# Shaping a minibinder for 5-hydroxyisourate hydrolase

The target, 5-hydroxyisourate hydrolase from Actinomycetes: MPHLTTHVLDAGSGRPAAGVGVTLRTAAGEVLATGETDADGRTGLGPDVLPRGDLELRFDTGAYHRASGTPTFHPYVVVAFSVTGTGHLHVPLLLSPFAYSTYRGS

The starting binder, 84 residues long: GDEDEDEEEDEEEERELRQFLRQFKAEIRDLIREARREKDPKKKRKGRRRAIRIIRLVWKDMAENYNLPEDVARLFERLLREVQ

Here is the predicted structure of the unmutated complex.
Amino acid sequence: MPHLTTHVLDAGSGRPAAGVGVTLRTAAGEVLATGETDADGRTGLGPDVLPRGDLELRFDTGAYHRASGTPTFHPYVVVAFSVTGTGHLHVPLLLSPFAYSTYRGS
Amino acid sequence: GDEDEDEEEDEEEERELRQFLRQFKAEIRDLIREARREKDPKKKRKGRRRAIRIIRLVWKDMAENYNLPEDVARLFERLLREVQ
């Protein structure tokens, strides 16, 4: 299992968001990995061990919405998070054209 | 980390989850109200089905990736009943 997974959930349609470009980078801007969500809206990213510190996950949500002709306020979404250990991290995105949210559990 | 740090992180994660769920619950109830106000029966059904799909998507993602307390599972069940 990759150290980082994400799941993009399209609240506008109530379906997983497939084909969303995702970029993992350090706070300094170094790109660690790129990927694209699959048919279930999922992807796993990055090296087996992530560097400790603050990372950013960028979701190319503008391109996603443009592909379906959906107007949106958000040209992309960035979720920042801290890596403090070596356990698996899940960073989901609940996406609509004019709002987004993320959540974390144990 | 040591046990004290792990416990503090678990408590913060629990608070963050509960905060998200309060906002999520409010958003779903707004969708239910919108569907109830809709006069076109086809659009009303579409709105209800969308709310159901969102509830199930978020519940599935949480259940697959987190350890959910029983009351969170009951919250999702209640939201599904409210959409009906």
């Amino acid at each position: 299992m990759p150290h980082l997974t994400t799941h993009v959930l399209d609240a506008g349609s109530g379906r997983p968001a497939a084909g969303v470009g995702v970029t993992l980078r350090t706070a300094a801007g170094e790109v660690l990995a790129t990927g694209e969500t699959d048919a279930d809206g999922r992807t796993g990213l990055g090296p087996d061990v992530l560097p400790r510190g603050d990372l950013e996950l960028r979701f190319d949500t503008g391109a996603y919405h443009r592909a379906s002709g959906t107007p949106t306020f958000h040209p992309y979404v960035v979720v920042a998070f801290s890596v403090t250990g070596t356990g698996h991290l899940h960073v989901p995105l609940l996406l609509s054209p004019f709002a987004y949210s993320t959540y974390r559990g144990s | 980390g040591d046990e004290d740090e792990d416990e503090e992180e678990d408590e913060e994660e629990e608070r963050e989850l509960r905060q998200f769920l309060r906002q999520f619950k409010a958003e779903i109830r707004d969708l239910i109200r919108e569907a109830r106000r809709e006069k076109d029966p086809k659009k009303k059904r579409k709105g209800r089905r969308r709310a159901i799909r969102i509830i199930r998507l978020v519940w599935k993602d949480m259940a697959e990736n987190y350890n959910l307390p029983e009351d969170v599972a009951r919250l999702f069940e209640r939201l599904l009943r409210e959409v009906q």

The site spans strands and loops of the target. The binder's first helix lies against target Leu94, Tyr103 and Arg104. Its second helix meets the target stretch from His7 to Pro16, along with Arg42, His90, Leu94 and Tyr103.

Every structure and binding outcome here is computed, with nothing measured. Each round alters the working design, the best one so far, and is compared with it.

## Round 1: E13V

Binder Glu13, in the first helix, packs against target Arg104. What does valine do here?

Prediction: Binding is essentially unchanged, and the substitution is not kept. Valine also touches Arg104, suggesting that this contact needs no negative charge.

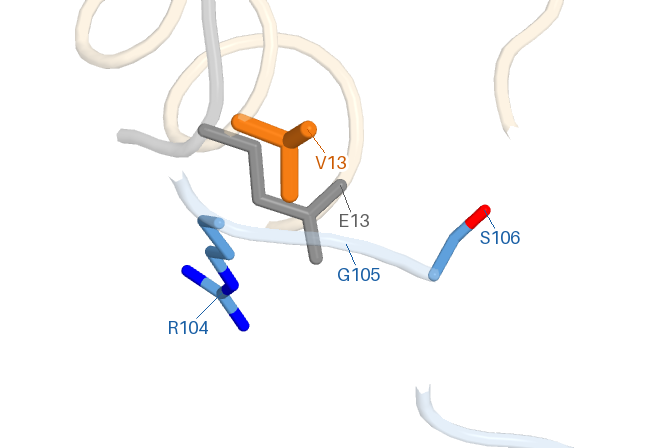
E13V beside target Arg104, Gly105 and Ser106, with the old side chain gray, the new one orange and target residues blue. Only one of the repeated predictions is pictured each time, with dashes for its possible hydrogen bonds; a bond that most other predictions lack is treated as absent in the text.

## Round 2: F20Q

Binder Phe20, in the first helix, rests on target Leu94 and Tyr103. How does glutamine compare?

Prediction: Predicted affinity falls, so Phe20 stays. The variant cannot be placed reliably on the target. A flexible polar amide is probably a poor partner for these largely nonpolar side chains.

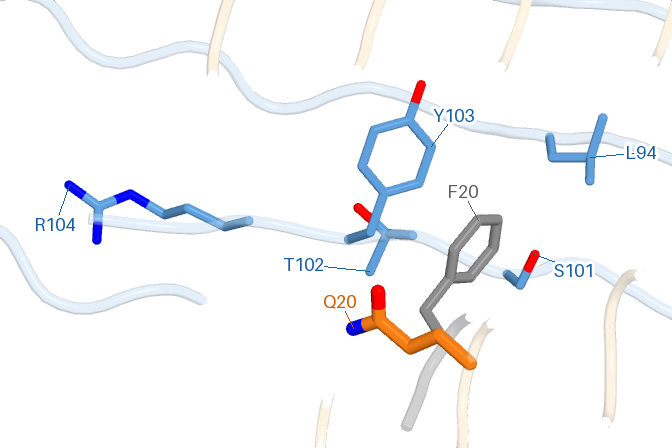
F20Q near target Leu94 and Tyr103.

## Round 3: R53Y and N65P

In the binder's second helix, Arg53 hydrogen-bonds to the backbone of target Ser13 and packs against Gly14 and the like-charged Arg15. Binder Asn65 hydrogen-bonds to target His90. What follows from tyrosine and proline, respectively?

Prediction: The pair is inferior by the score and is dropped. Its placement is uncertain. Tyrosine removes a possible repulsion but may forfeit the backbone bond, while proline could distort the helix end. Either might be responsible.

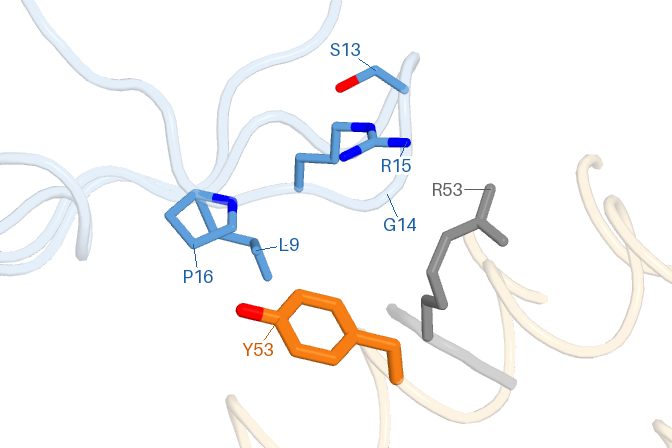
R53Y beside target Ser13, Gly14 and Arg15.

## Round 4: I54L

Binder Ile54, in the second helix, touches target Ala11. What happens with its isomer, leucine?

Prediction: The substitution is predicted to boost binding and enters the working design. Leu54 reaches both Ala11 and Gly14 of the target, although binder Glu13 leaves target Arg104 and binder Val58 leaves target Leu94. Leucine branches farther from the backbone, which may fit this surface better and generally suits a helix.

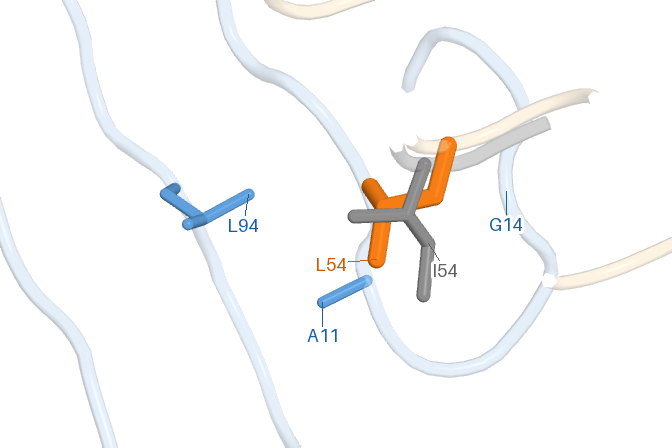
I54L with target Ala11, Gly14 and Leu94.

## Round 5: L57G and E64Y

Along the binder's second helix, Leu57 packs against target Leu9, Arg15 and Pro16, and Glu64 forms a salt bridge with target Arg42. How do glycine at 57 and tyrosine at 64 fare?

Prediction: Predicted affinity falls, and neither is kept. No dependable binding arrangement emerges. Glycine removes a nonpolar side chain and tyrosine removes a charge pair, but their effects cannot be separated here.

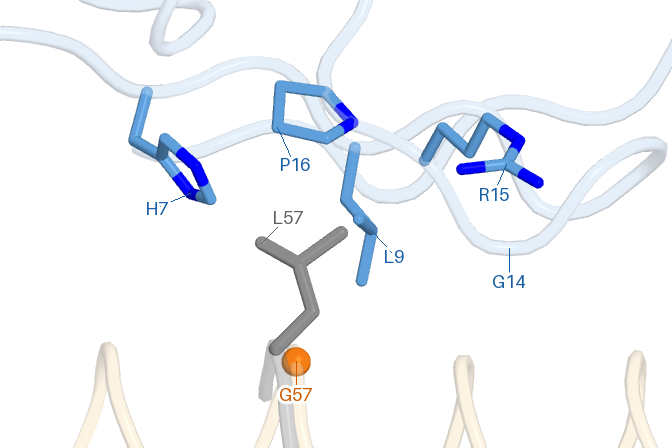
L57G near target Leu9, Arg15 and Pro16.

## Round 6: L54I and Y66Q

Binder Leu54 touches target Ala11 and Gly14. Tyr66, in the binder loop after the second helix, packs against target Tyr103, Arg104 and Gly105 and hydrogen-bonds to their backbone. What comes of isoleucine at 54 with glutamine at 66?

Prediction: The combination is predicted to diminish binding and is set aside. Ile54 loses Gly14, and Gln66 only grazes the target's tail. Binder Phe20 also leaves target Leu94, while binder Glu13 gains a salt bridge to target Arg104. Undoing round 4 probably contributes, leaving the cost of Y66Q unclear.

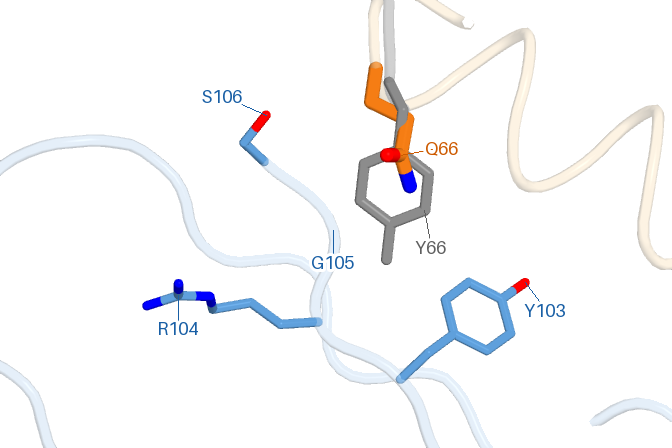
Y66Q alongside target residues Tyr103 through Ser106.

## Round 7: F20L

Binder Phe20 still lies against target Leu94 and Tyr103. What is the effect of leucine?

Prediction: This variant is inferior by the score, and phenylalanine remains. The modelled position is too uncertain to assign contacts. Since glutamine and leucine both fall short, the spot seems to favor a broad aromatic ring over hydrophobicity alone.

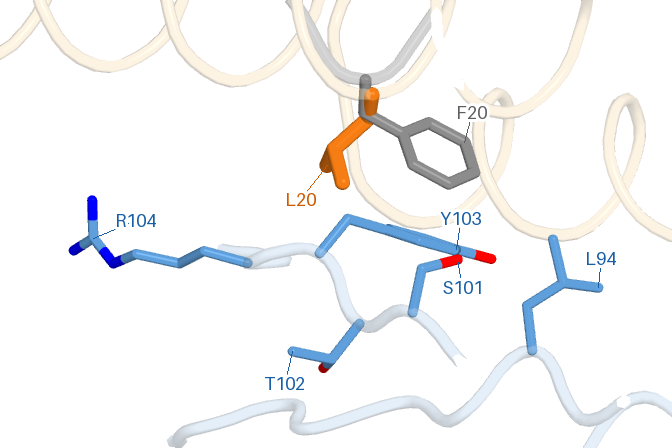
F20L near target Leu94 and Tyr103.

## Round 8: L57M

Binder Leu57 covers target Leu9, Arg15 and Pro16. How does the longer, unbranched methionine perform?

Prediction: Predicted affinity falls, so leucine stays. Met57 retains those partners and adds target Gly14, while binder Asp61 stops packing against target Tyr103. Leucine's compact shape may fit better, and touching more residues need not help.

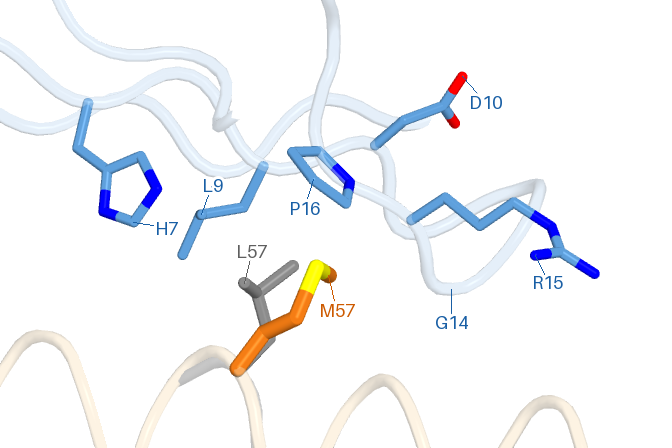
L57M among target Leu9, Gly14, Arg15 and Pro16.

## Round 9: D61L

Binder Asp61, in the second helix, packs against and hydrogen-bonds to target His7, His90 and Tyr103. What does the similarly sized leucine do?

Prediction: It is predicted to diminish binding sharply and is discarded. The complex has no trustworthy modelled arrangement. Leucine's side chain cannot hydrogen-bond, so it would probably cover the target's polar groups without satisfying them.

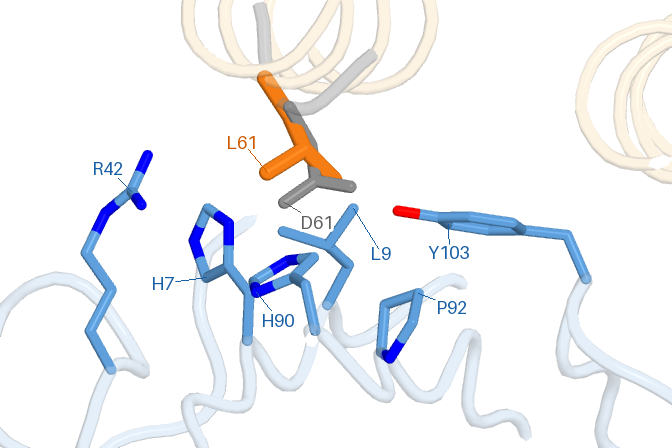
D61L facing target His7, His90 and Tyr103.

## Round 10: L57S

Binder Leu57 again starts against target Leu9, Arg15 and Pro16. What happens with serine?

Prediction: Serine is inferior by the score, and the working design stands. Where this variant sits is unclear. A small polar group probably leaves the patch poorly covered, and the methionine result suggests that shape matters alongside bulk.

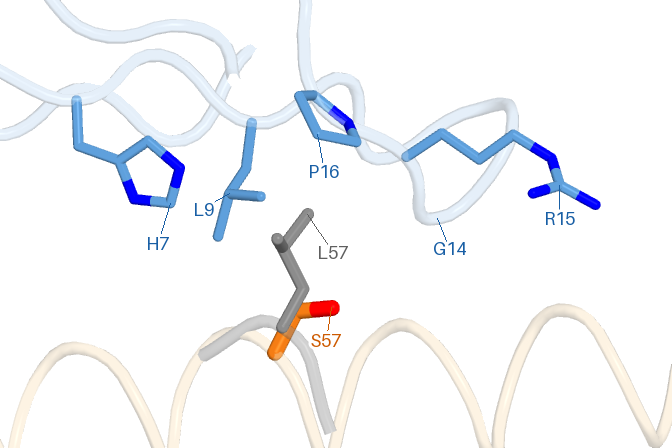
L57S near target Leu9, Arg15 and Pro16.

## Round 11: E16S

In the working design, Glu16 of the first helix forms a salt bridge with target Arg104. How does serine compare?

Prediction: Predicted affinity rises greatly, and Ser16 is carried forward. It packs against Arg104 and hydrogen-bonds to that residue's backbone. Binder Glu13 and Asn65 gain hydrogen bonds to target Ser106, and binder Arg50 gains one to target Ala11. Some contacts go, including the bond from binder Tyr66 to target Gly105. The shorter side chain may let the target's tail settle closer, outweighing the lost salt bridge.

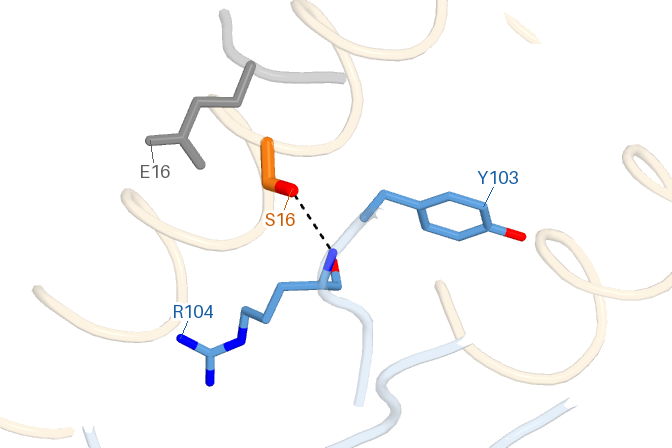
E16S beside target Tyr103 and Arg104.

## Round 12: E12R and F24Y

In the binder's first helix, Glu12 forms a salt bridge with target Arg104, and Phe24 packs against target Leu94. What results from arginine at 12 and tyrosine at 24?

Prediction: The pair is far inferior by the score and is not retained. Arg12 finds no lasting partner, while Tyr24 still touches Leu94. The bonds gained in round 11 to target Ser106 and Ala11 disappear, though a few other contacts form. Charge reversal near Arg104 is a plausible cause, but the added hydroxyl could also matter.

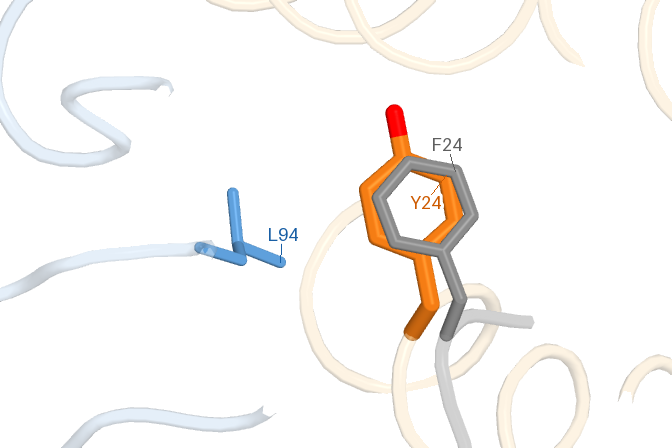
F24Y next to target Leu94.

## Round 13: E5L

Binder Glu5, early in the first helix, only brushes target Arg52. What does leucine change?

Prediction: Predicted affinity holds about level, and Glu5 stays. Leu5 makes faint contact with target Arg52, Thr84 and Gly85, and binder Glu13 gains a bond to the backbone of target Ser106. Position 5 seems too peripheral to matter much.

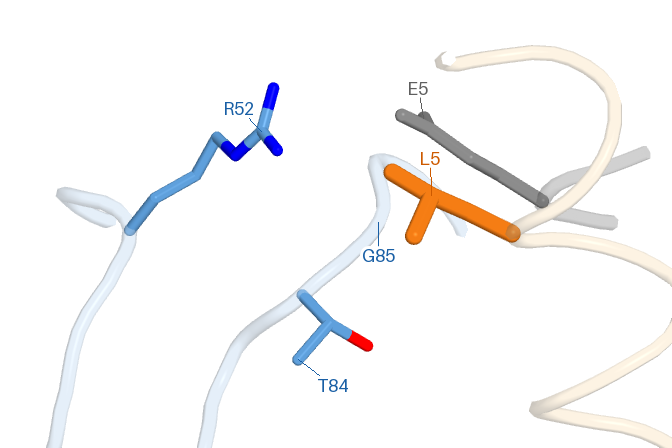
E5L near target Arg52, Thr84 and Gly85.

## Round 14: E13V and N65S

Binder Glu13 now touches target Gly105 and hydrogen-bonds to Ser106. Binder Asn65 packs against and hydrogen-bonds to target His90, and its backbone bonds to that of target Ser106. How do valine at 13 and serine at 65 fare?

Prediction: Together they are predicted to boost binding, and both join the working design. Val13 packs against target Arg104 and Gly105. Ser65 still touches His90 without the hydrogen bond, and its backbone gains another bond to Ser106. Binder Glu12 also packs against Arg104. The tail may be seated better, but neither substitution can take the credit alone, since E13V was neutral only in an earlier background.

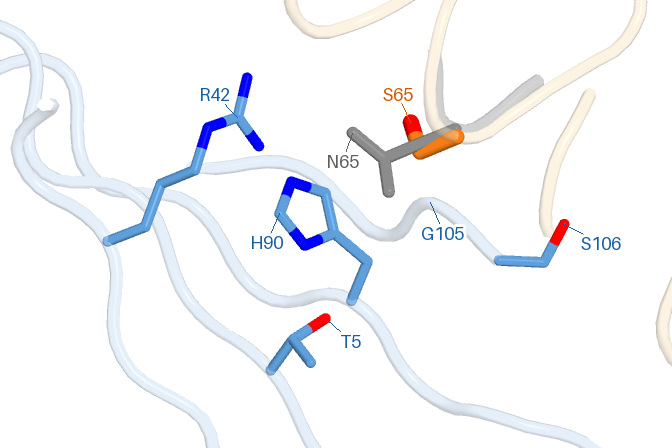
N65S near target His90, Gly105 and Ser106.

## Round 15: D2N

Binder Asp2, at the start of the first helix, has no persistent target contact. What follows from asparagine?

Prediction: The variant is about equal by the score and is not adopted. Asn2 also lacks a steady partner, so the lost charge probably matters little.

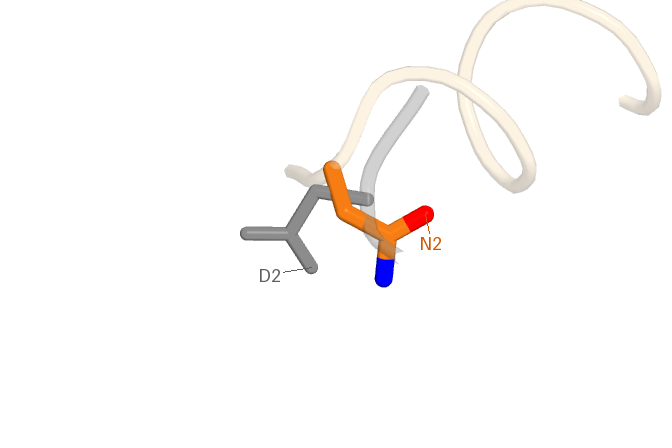
D2N, with no target residue near enough to draw.

## Round 16: D2N and R36K

Neither Asp2 nor Arg36, both in the binder's first helix, steadily touches the target. What do asparagine and lysine do together?

Prediction: Predicted affinity is much the same, and the working design is unchanged. Neither new residue engages the target, and lysine preserves the positive charge, which fits the neutral result.

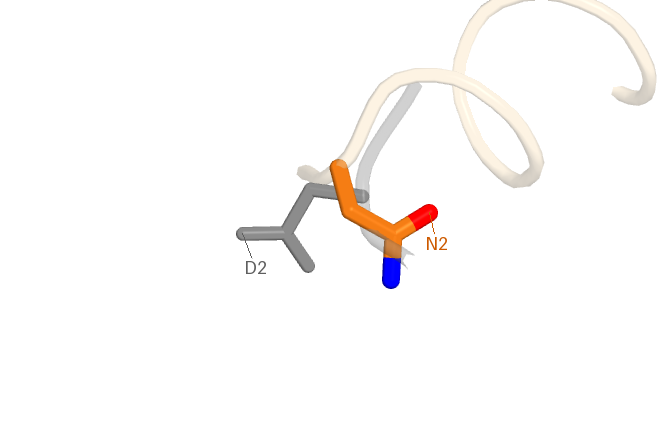
D2N from the paired substitution, with no target residue in drawing range.

## Round 17: F24L and L57A

Binder Phe24 rests on target Leu94, and binder Leu57 on target Leu9, Arg15 and Pro16. What happens with leucine at 24 and alanine at 57?

Prediction: The pair is predicted to diminish binding severely and is dropped. Its position on the target is unresolved. Shrinking both side chains probably weakens packing on both helices, though each one's share is unknown.

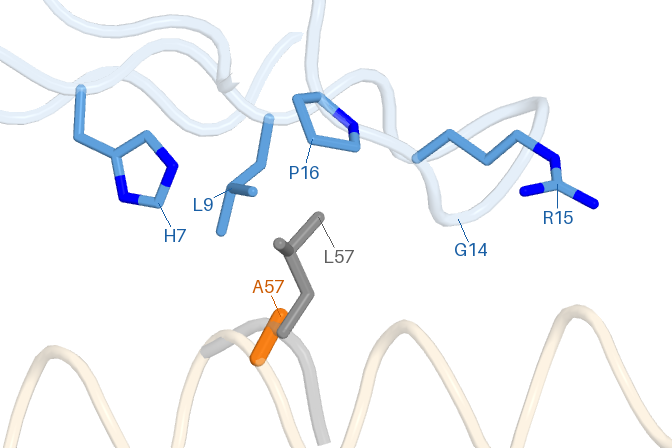
L57A near target Leu9, Arg15 and Pro16.

## The resulting design

The best design comes from round 14 and carries E13V, E16S, I54L and N65S. Its interface is modelled with confidence, and its predicted affinity is far above the starting binder's.

Its sequence: GDEDEDEEEDEEVERSLRQFLRQFKAEIRDLIREARREKDPKKKRKGRRRAIRLIRLVWKDMAESYNLPEDVARLFERLLREVQ

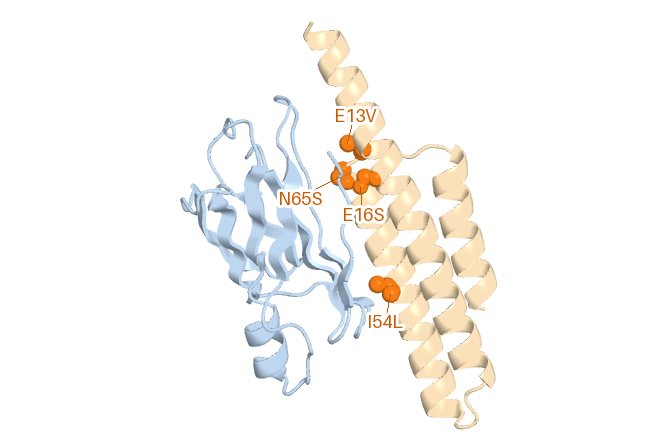
The whole final complex, with the target pale blue, the binder pale orange and side chains that differ from the start as orange spheres.

## What this target wants from a binder

The predictions favor a polar anchor flanked by well-fitted nonpolar side chains. Binder Asp61 supplies the anchor, hydrogen-bonding to target His7, His90 and Tyr103. Binder position 20 favors phenylalanine against target Leu94 and Tyr103. Leucine is preferred at 54, against target Ala11 and Gly14, and at 57, against target Leu9, Arg15 and Pro16.

Along the target's tail, the predictions favor compact side chains and backbone hydrogen bonds. Binder Ser16 has the clearest support, while Val13 and Ser65 are supported as a pair.

Binder Glu12 and Glu64 pair with target Arg104 and Arg42, Arg53 bonds to the target's backbone, and Phe24 covers target Leu94. Keeping them is prudent, although each was changed only alongside another residue. Binder positions 2, 5 and 36 appear tolerant of the changes tried, even though Glu5 pairs with target Arg52 in the final model.

The predictions argue against a nonpolar replacement for Asp61, losing the ring at 20, and a smaller or more flexible side chain at 57. They also caution against assuming that a salt bridge or an extra contact always improves a design.